Reading a minibinder interface on an H/ACA ribonucleoprotein subunit

The target is H/ACA ribonucleoprotein complex subunit 2-like protein from Euteleostomi, possibly a single domain of it. Its site is a mostly helical surface, bordered by loops, that mixes nonpolar and charged side chains. The binder is a helical miniprotein of 87 residues.

Target sequence: MTKVKKEECEEVPETPSKSYDELLSYLNPVAKPLAGRKLTKKLYKCVKKAIKQKNIRRGVKEVQKFINKGEKGIVVMAGDTLPIEVYCHIPVMCEDRGIPYSYVPSKSDLGAAAGSKRPTCVILIKPHEDYQEAYDECLEDVQALPLPY

Starting binder: LIEELERLLEEAPLYESDEALERALYRIVDRFERRVRRRRNPGSRRGRREERRLRILRRIQRRFEPAQEEMPIEATVIIRVMLAALQ

A model of the two together, with the target as the first chain:
Amino acid sequence: MTKVKKEECEEVPETPSKSYDELLSYLNPVAKPLAGRKLTKKLYKCVKKAIKQKNIRRGVKEVQKFINKGEKGIVVMAGDTLPIEVYCHIPVMCEDRGIPYSYVPSKSDLGAAAGSKRPTCVILIKPHEDYQEAYDECLEDVQALPLPY
Amino acid sequence: LIEELERLLEEAPLYESDEALERALYRIVDRFERRVRRRRNPGSRRGRREERRLRILRRIQRRFEPAQEEMPIEATVIIRVMLAALQ
């Protein structure tokens, strides 16, 4: 063995974000399907790229309006959002329109990915050529998630 | 439909139990379904919209039935989810 990994003794004094595993303890039971650790990171990267092109919709009312128009996208919801009646109709509407969707664990992290200091409970990502590869990767992974119903 | 659901939500504290409120909710959906099925022109814009609304309401109903074991869901929550979907 040529290298030994050594843990640093000194920690960053900053207030850290909760780990993915810690965030799972705050999830609502209805937050299914849930993106795993890897897909969650991919979704956040795609959101960051899409917002640079102003190709996201944020908030329940705007996302719902977009779904009702029958346009395409990927819907991402934060599974720690309360009360559940704020967003639980969105998955049903997505299923009716054939729009892929998944939950991520944290509204704070979802908001940060969208460039906001405030938590964000629902985002729709629009497809666009400038990030088409990232979008298609997320799309494939979201469509592969087990359906909860 | 929306007015019936809004009135039901407003009257919810008067019901004897959550089960009674839930039964009243589904009677409203059943009546709406019968109106949709009796429509003479189901292919019209209005007819297609009402068919979609019915599909959405029935999906919400099915979504919350199995979830009751894992997480009890109050009928007032279901009513609010249905109202939100109809906006």

Nothing here is measured in a lab: both the structures and the effect of each swap are computed predictions.

At the start, the binder's third helix lies across the target's Val92, Glu95 and Asp96 and extends toward its Pro29. The fourth helix meets the target's Ile84, Glu85, Cys88 and His89. Each variant is made from the best design so far, called the parent, and is compared with it.

1. What does Arg59Leu, in the binder's third helix, do? Result: predicted affinity falls, and the parent stays. Arg59 rests against the target's Val92 and forms a salt bridge, a pairing of opposite charges, with its Glu95. Leucine keeps the nonpolar contact but has no charge to offer, so the missing bridge is the likely cost.

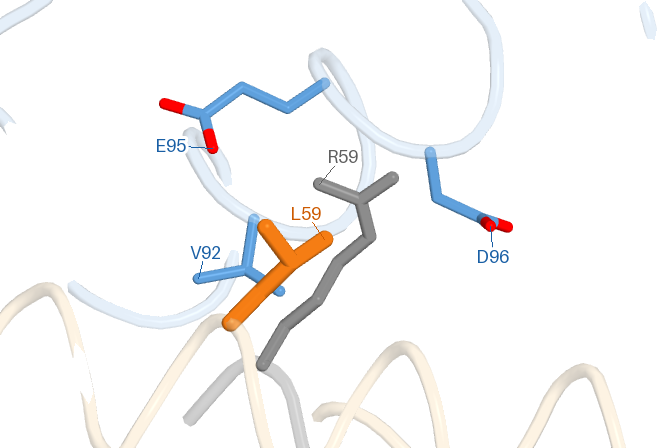
Arg59Leu, with the old side chain in gray, the new one in orange, and target residues Val92, Glu95 and Asp96 in blue. Each close-up shows one of several predicted models, with close polar atoms joined by dashes; the description keeps to bonds found in a majority of the models.

2. How does the binder fare with Arg52Val in the third helix and Gln87Arg at the end of the chain? Result: it is predicted to bind far worse, and neither swap is kept. In the parent, Arg52 hydrogen-bonds to the target's Asn68 and pairs with its Asp96, while Gln87 only grazes the target's Gln64. The variant cannot be placed reliably. Valine can make neither of arginine's polar links, which makes it the natural suspect, but this pair does not separate the swaps.

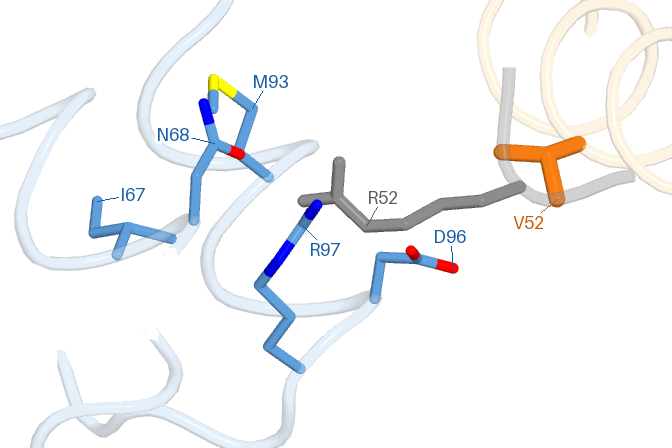
Arg52Val beside target residues Asn68, Asp96 and Arg97.

3. What follows from Arg52Lys with Glu70Gln, both in the third helix? Result: the modelled interaction gets weaker, so the parent stands. Lys52 touches the target's Asp96 without the salt bridge or the bond to Asn68, and it remains near the like charge of the target's Arg97. Gln70 still lies against target Pro29 but loses glutamate's pairing with target Lys32. Either loss could matter.

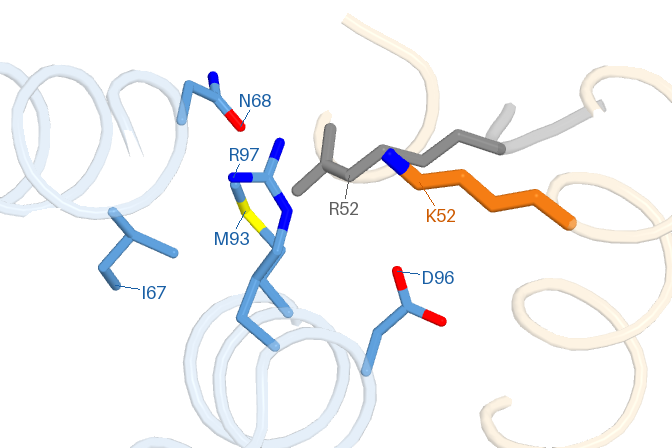
Arg52Lys with the target's Asn68, Asp96 and Arg97.

4. Does Ile56Leu, which moves a side-chain branch in the third helix, make a difference? Result: predicted affinity is about the same, and isoleucine stays. Ile56 touches the target's Val92 and Asp96, whereas leucine touches only Asp96. A nonpolar residue of equal size seems to be an adequate substitute.

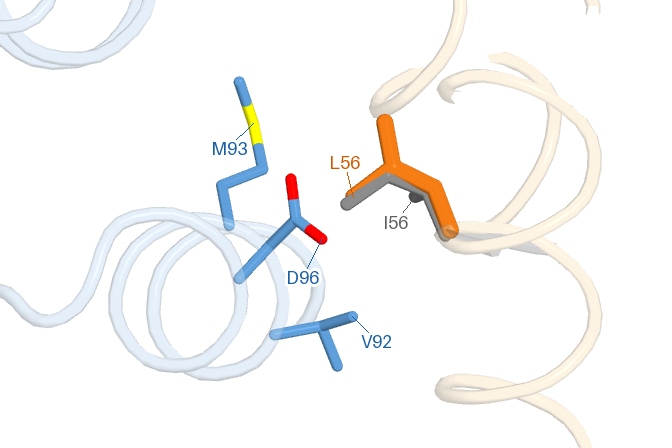
Ile56Leu near target residues Val92, Met93 and Asp96.

5. What happens with Arg52Leu alone? Result: predicted affinity falls sharply, and the swap is dropped. No dependable bound arrangement emerges, so there are no new contacts to read. Leucine cannot reproduce arginine's links to the target's Asn68 and Asp96, which suggests that this polar edge of the site needs a polar partner. Removing the positive charge near target Arg97 evidently does not compensate.

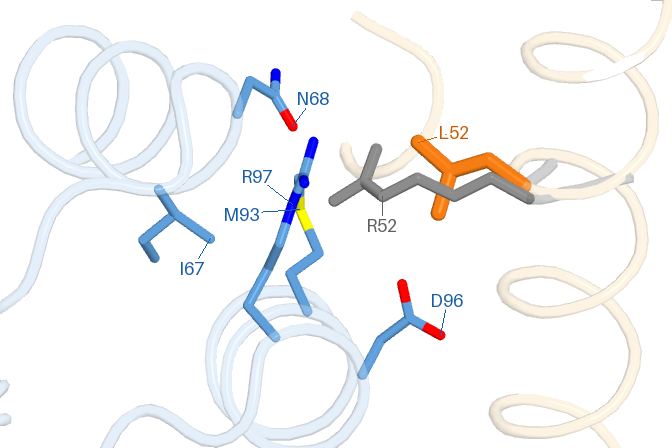
Arg52Leu, overlaid on the parent's pose, with target residues Asn68, Asp96 and Arg97.

6. How does Arg80Gln, in the fourth helix, compare with the parent? Result: the modelled interaction is essentially unchanged, and the parent is retained. Arg80 lies against the target's Glu85 without forming a salt bridge, and glutamine does likewise. The positive charge appears dispensable, even with an acid next to it.

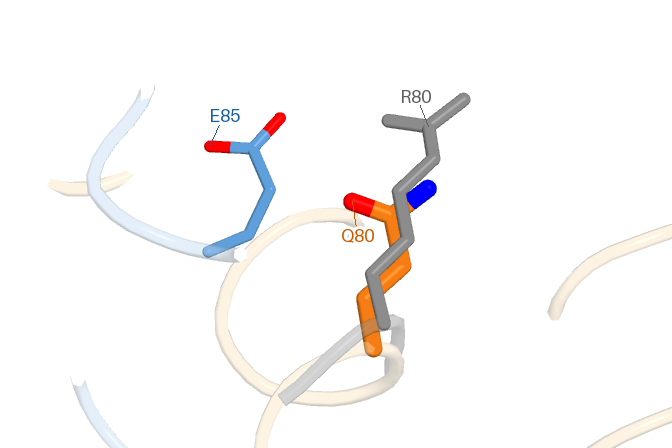
Arg80Gln next to the target's Glu85.

7. What is the effect of Arg55Lys in the third helix? Result: the variant is predicted to bind worse and is set aside. Arg55 forms a salt bridge with the target's Asp96, while lysine finds no lasting contact. Lysine has the same charge but is shorter and lacks arginine's broad hydrogen-bonding tip, so reach or geometry may account for the difference.

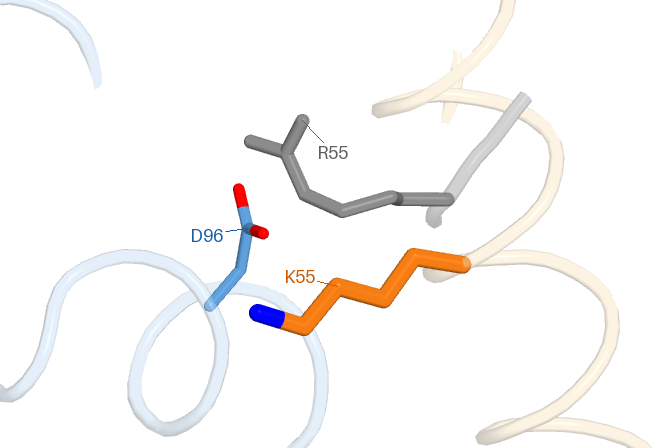
Arg55Lys and target residue Asp96.

8. What does Arg63Asp do, further along the same helix? Result: the modelled interaction gets much weaker, and the parent stays. Arg63 touches the target's Val92, pairs with its Glu95, and both packs against and hydrogen-bonds to its Tyr149. With aspartate, the binder's placement becomes uncertain. One possibility is that such a short side chain brings a charge into the interface without reaching far enough to pack usefully.

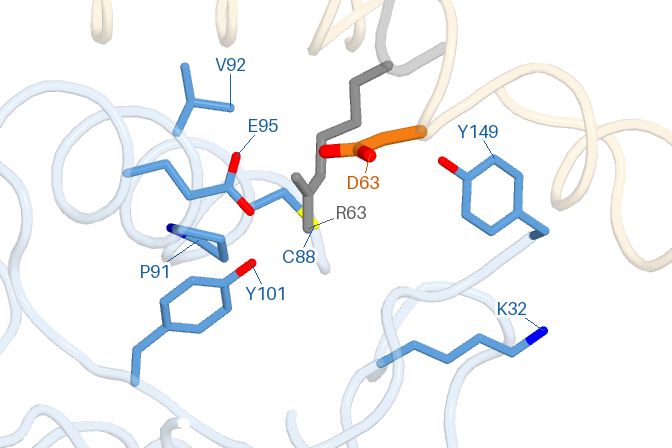
Arg63Asp among target residues Lys32, Val92, Glu95 and Tyr149.

9. What comes of combining Ile56Val and Phe64Asn in the third helix? Result: predicted affinity falls a long way, and both swaps are discarded. The parent sets Ile56 against the target's Val92 and Asp96, and Phe64 against its Cys88. The variant yields no trustworthy complex. Both swaps remove nonpolar surface, and asparagine adds a polar group that is costly to bury, but their shares of the loss are unknown.

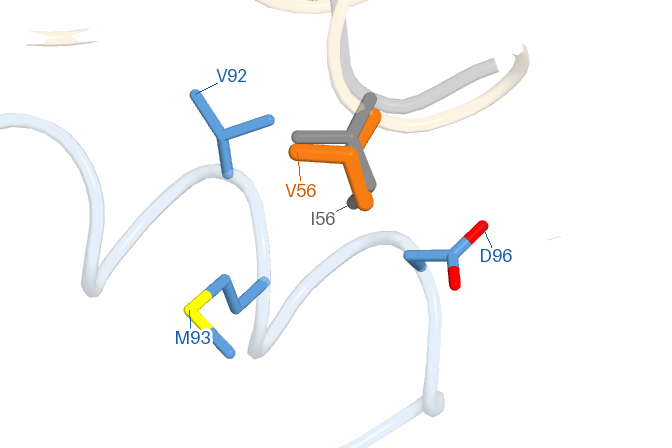
Ile56Val with the target's Val92, Met93 and Asp96.

10. How does the third helix respond to Ile60Tyr? Result: the binder is predicted to bind much worse, so isoleucine remains. Ile60 sits against the target's Val92, in the middle of the site. The tyrosine variant has no well-defined position on the target. Its large ring and hydroxyl may not fit where a compact nonpolar side chain does.

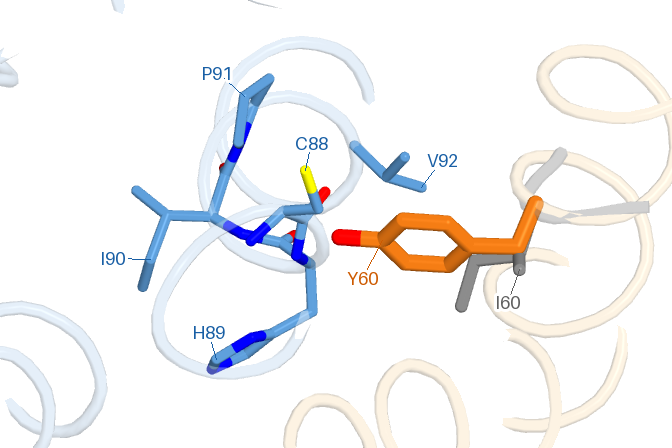
Ile60Tyr, overlaid on the parent's pose, with target residues Cys88, His89, Pro91 and Val92.

11. What about Arg52Lys together with Arg63Ala? Result: predicted affinity falls, and the parent is kept. This time Lys52 does pair with the target's Asp96, though it lacks the bond to Asn68. Ala63 gives up arginine's contacts and only brushes target Val30. The binder also shifts, gaining contact with the target's Tyr149 and Pro29 through other residues while its Arg55 and Ile56 leave Asp96 and its Arg59 leaves Val92. Neither swap can be blamed alone.

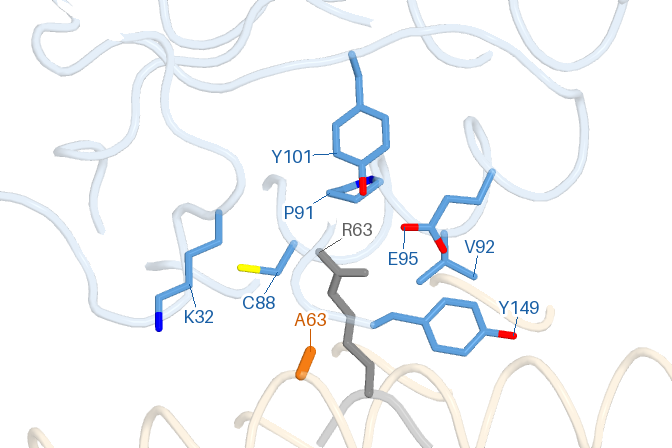
Arg63Ala near target residues Val92, Glu95 and Tyr149.

12. What does Arg80Ile do in the fourth helix? Result: the modelled interaction gets weaker, and the swap is not kept. Isoleucine loses the contact with target Glu85 that both arginine and glutamine make. Elsewhere, binder Arg59 loses its bridge to Glu95, and binder Ile56 and Arg63 come away from Val92. Position 80 may prefer a longer, flexible polar side chain to a branched nonpolar one.

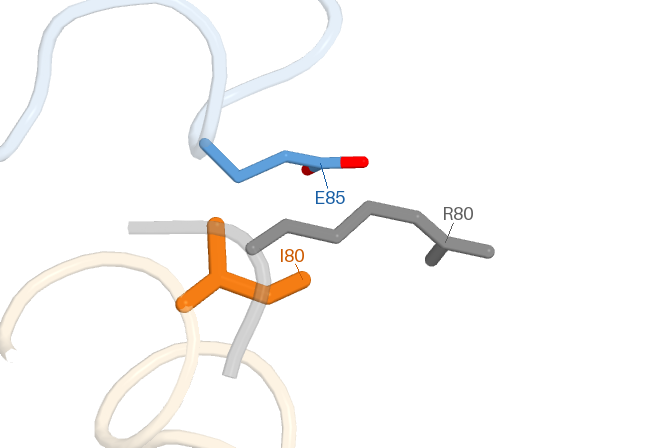
Arg80Ile beside the target's Glu85.

13. How does the binder fare with Arg63Glu? Result: predicted affinity rises, and this variant becomes the parent. Glu63 lacks arginine's salt bridge and hydrogen bond, and instead packs against the target's Val30 and Tyr149. Binder Arg59 gains packing on Glu95 and Tyr149, and binder Ala67 meets Pro29, although some contacts go, including the bridge from binder Arg55 to Asp96. Glutamate has aspartate's charge but is one carbon longer, so reach and packing probably explain their opposite outcomes.

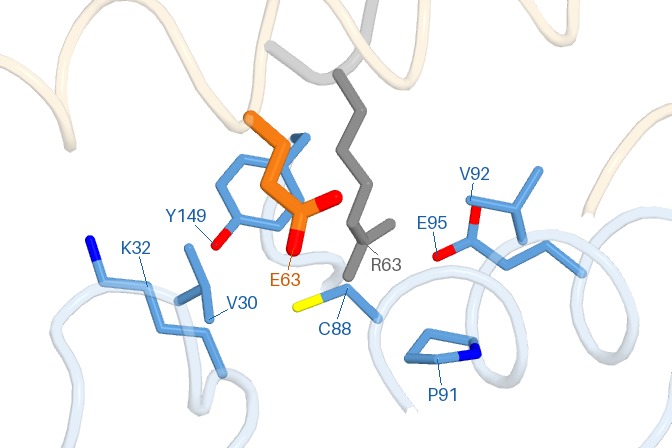
Arg63Glu with target residues Val30, Lys32, Glu95 and Tyr149.

14. On this parent, what do Arg55His and Ile56Arg do together? Result: the variant is predicted to bind far worse and is dropped. His55 scarcely reaches the target's Asp96, from a position that now has no stable contact to lose. Arg56 keeps the contact with target Val92 and adds a salt bridge to Asp96, but binder Arg52 loses its own bridge to that acid. The binder's Ile73 and Ala85 also lose their packing. The arginines may compete for one partner, though neither swap is tested alone.

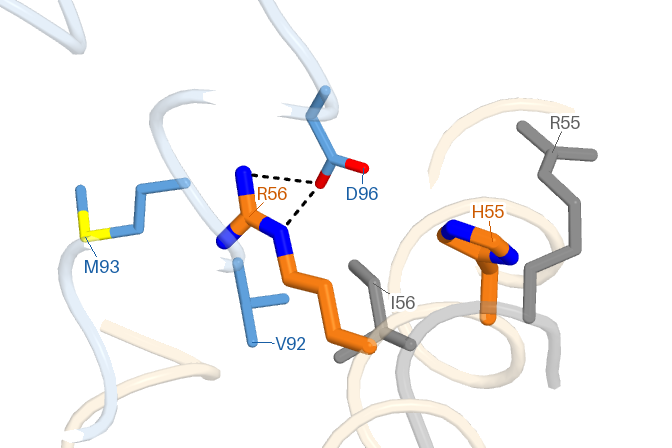
Ile56Arg and Arg55His near the target's Val92, Met93 and Asp96.

15. What is the effect of Arg62Ala in the third helix? Result: predicted affinity falls, so Arg62 stays. Arginine and alanine both make only glancing contact with the target's Tyr149, and the contacts do not explain the loss.

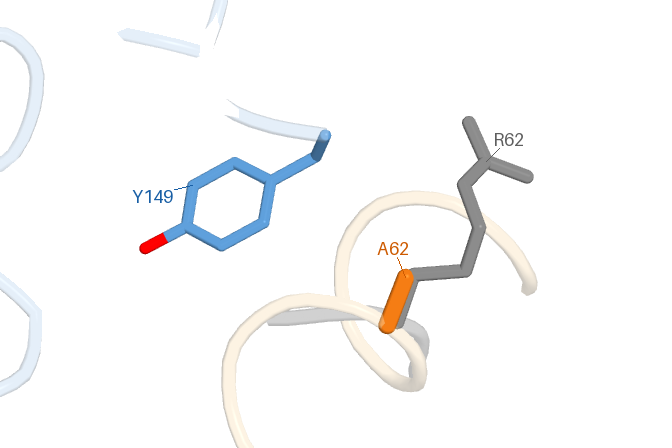
Arg62Ala and target residue Tyr149.

16. What happens with Val77Ala and Ala84Arg, both in the fourth helix? Result: the modelled interaction gets stronger, and both swaps join Glu63 in the new parent. Ala77 keeps valine's contact with the target's Glu85 but not with its Ile84. The binder's Arg84 lies against target His89, as alanine does, and adds a hydrogen bond to the backbone of Glu85. That bond is a plausible source of the gain, but the credit belongs to the pair.

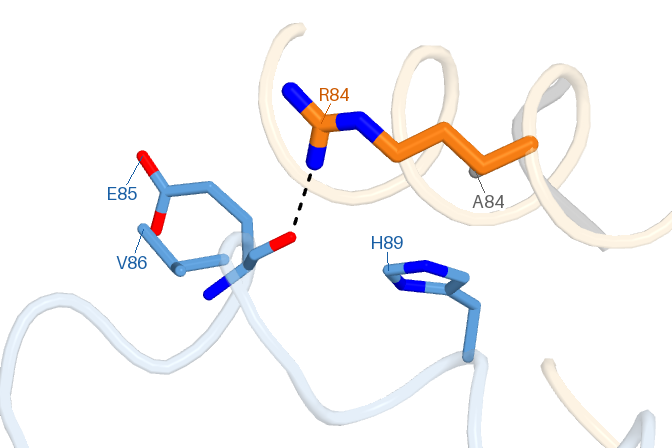
Ala84Arg with target residues Glu85, Val86 and His89.

17. What follows from Arg62Gly with Ala67Val in the third helix? Result: predicted affinity falls steeply, and the parent stands. Gly62 loses the faint contact with target Tyr149, and the binder's Glu63 comes off that ring too. Val67 touches target Pro29 just as alanine does. Glycine and valine both favor helices less than the residues they replace, so a less stable helix is one possible cause.

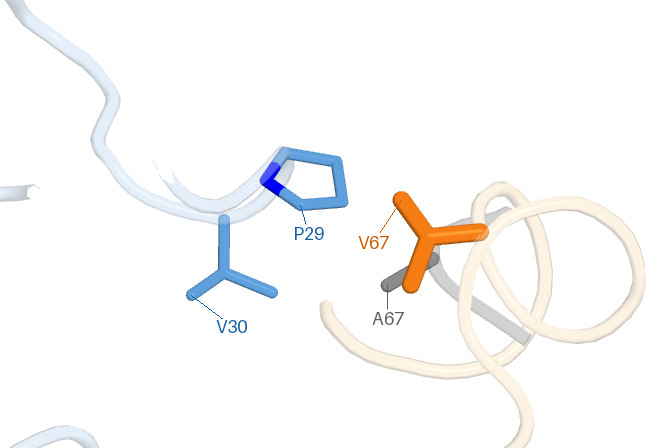
Ala67Val beside the target's Pro29 and Val30.

18. What does Glu63Arg, a return to the starting residue, do in the current parent? Result: the binder is predicted to bind much worse, and Glu63 is retained. Arginine pairs with the target's Glu95 and hydrogen-bonds to its Tyr101, but gives up the packing on Val30 and Tyr149. Target Asp96 also switches its salt bridge from binder Arg52 to Arg55. The new polar links seem to be worth less than the arrangement that glutamate supports.

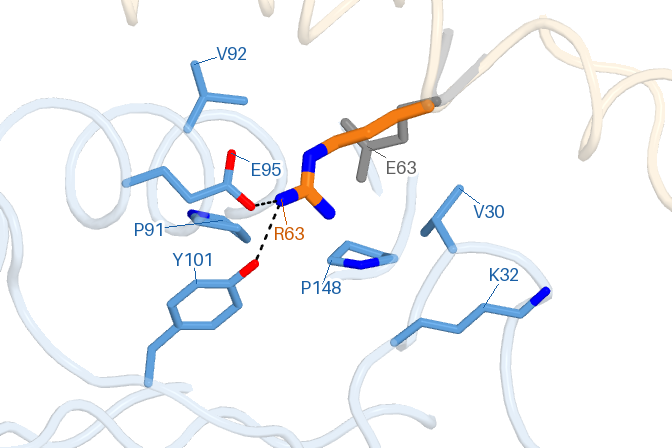
Glu63Arg among target residues Val30, Glu95 and Tyr101.

19. How does Arg59Lys compare with the parent? Result: the modelled interaction gets far weaker, and the swap is rejected. Arg59 now packs against the target's Val92, Glu95 and Tyr149 while pairing with Glu95. The lysine variant cannot be positioned with confidence. Since leucine also loses ground here, the position probably depends on arginine's combination of charge, length and a flat tip.

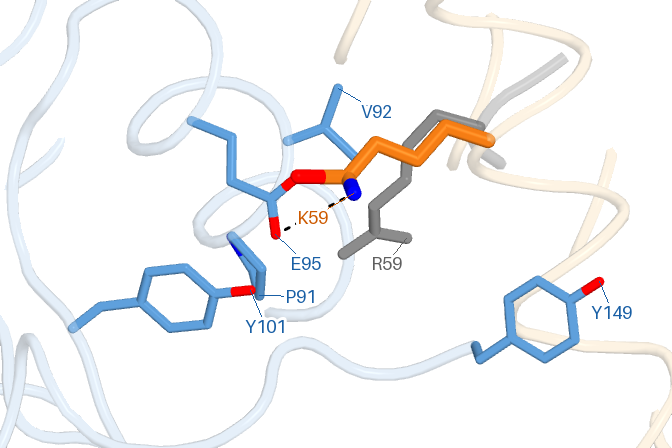
Arg59Lys with target residues Val92, Glu95 and Tyr149.

The best design is variant 16, which carries Arg63Glu, Val77Ala and Ala84Arg. It is predicted to bind far better than the starting binder, and its interface is modelled with confidence.

Final binder: LIEELERLLEEAPLYESDEALERALYRIVDRFERRVRRRRNPGSRRGRREERRLRILRRIQREFEPAQEEMPIEATAIIRVMLRALQ

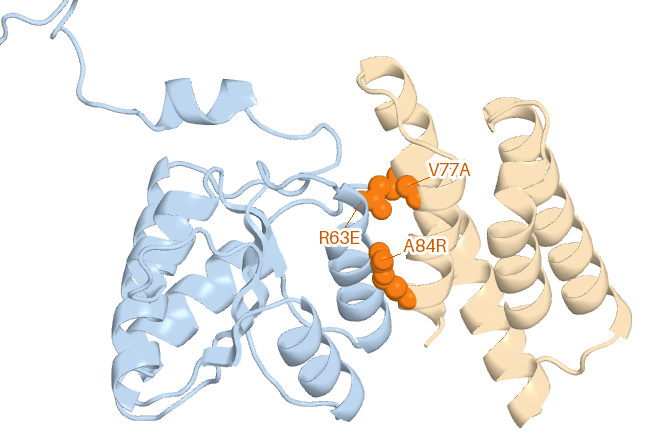
The whole final complex, with the target in pale blue, the binder in pale orange, and the Arg63Glu, Val77Ala and Ala84Arg side chains as orange spheres.

For this target, the predictions favor a third helix with arginines at binder positions 52 and 59, paired with the target's Asp96 and Glu95. Near them belong compact nonpolar side chains around target Val92: isoleucine at 60, and isoleucine or leucine at 56. Position 63 does best as glutamate, packed against the target's Val30 and Tyr149. The binder's Phe64 covers target Ile84 and Cys88, and its Ala67 meets Pro29, though neither is changed on its own.

In the fourth helix, the predictions favor Ala77 and Arg84 as a pair facing the target's Glu85 and His89, with the untested Val81 packed between them. Position 80 accepts arginine or glutamine.

They disfavor leucine at 52 or 59, tyrosine at 60, alanine at 62, aspartate at 63 and isoleucine at 80. They also warn against treating lysine as a stand-in for arginine at 55 or 59: on this surface, a side chain's length and shape appear to matter as well as its charge.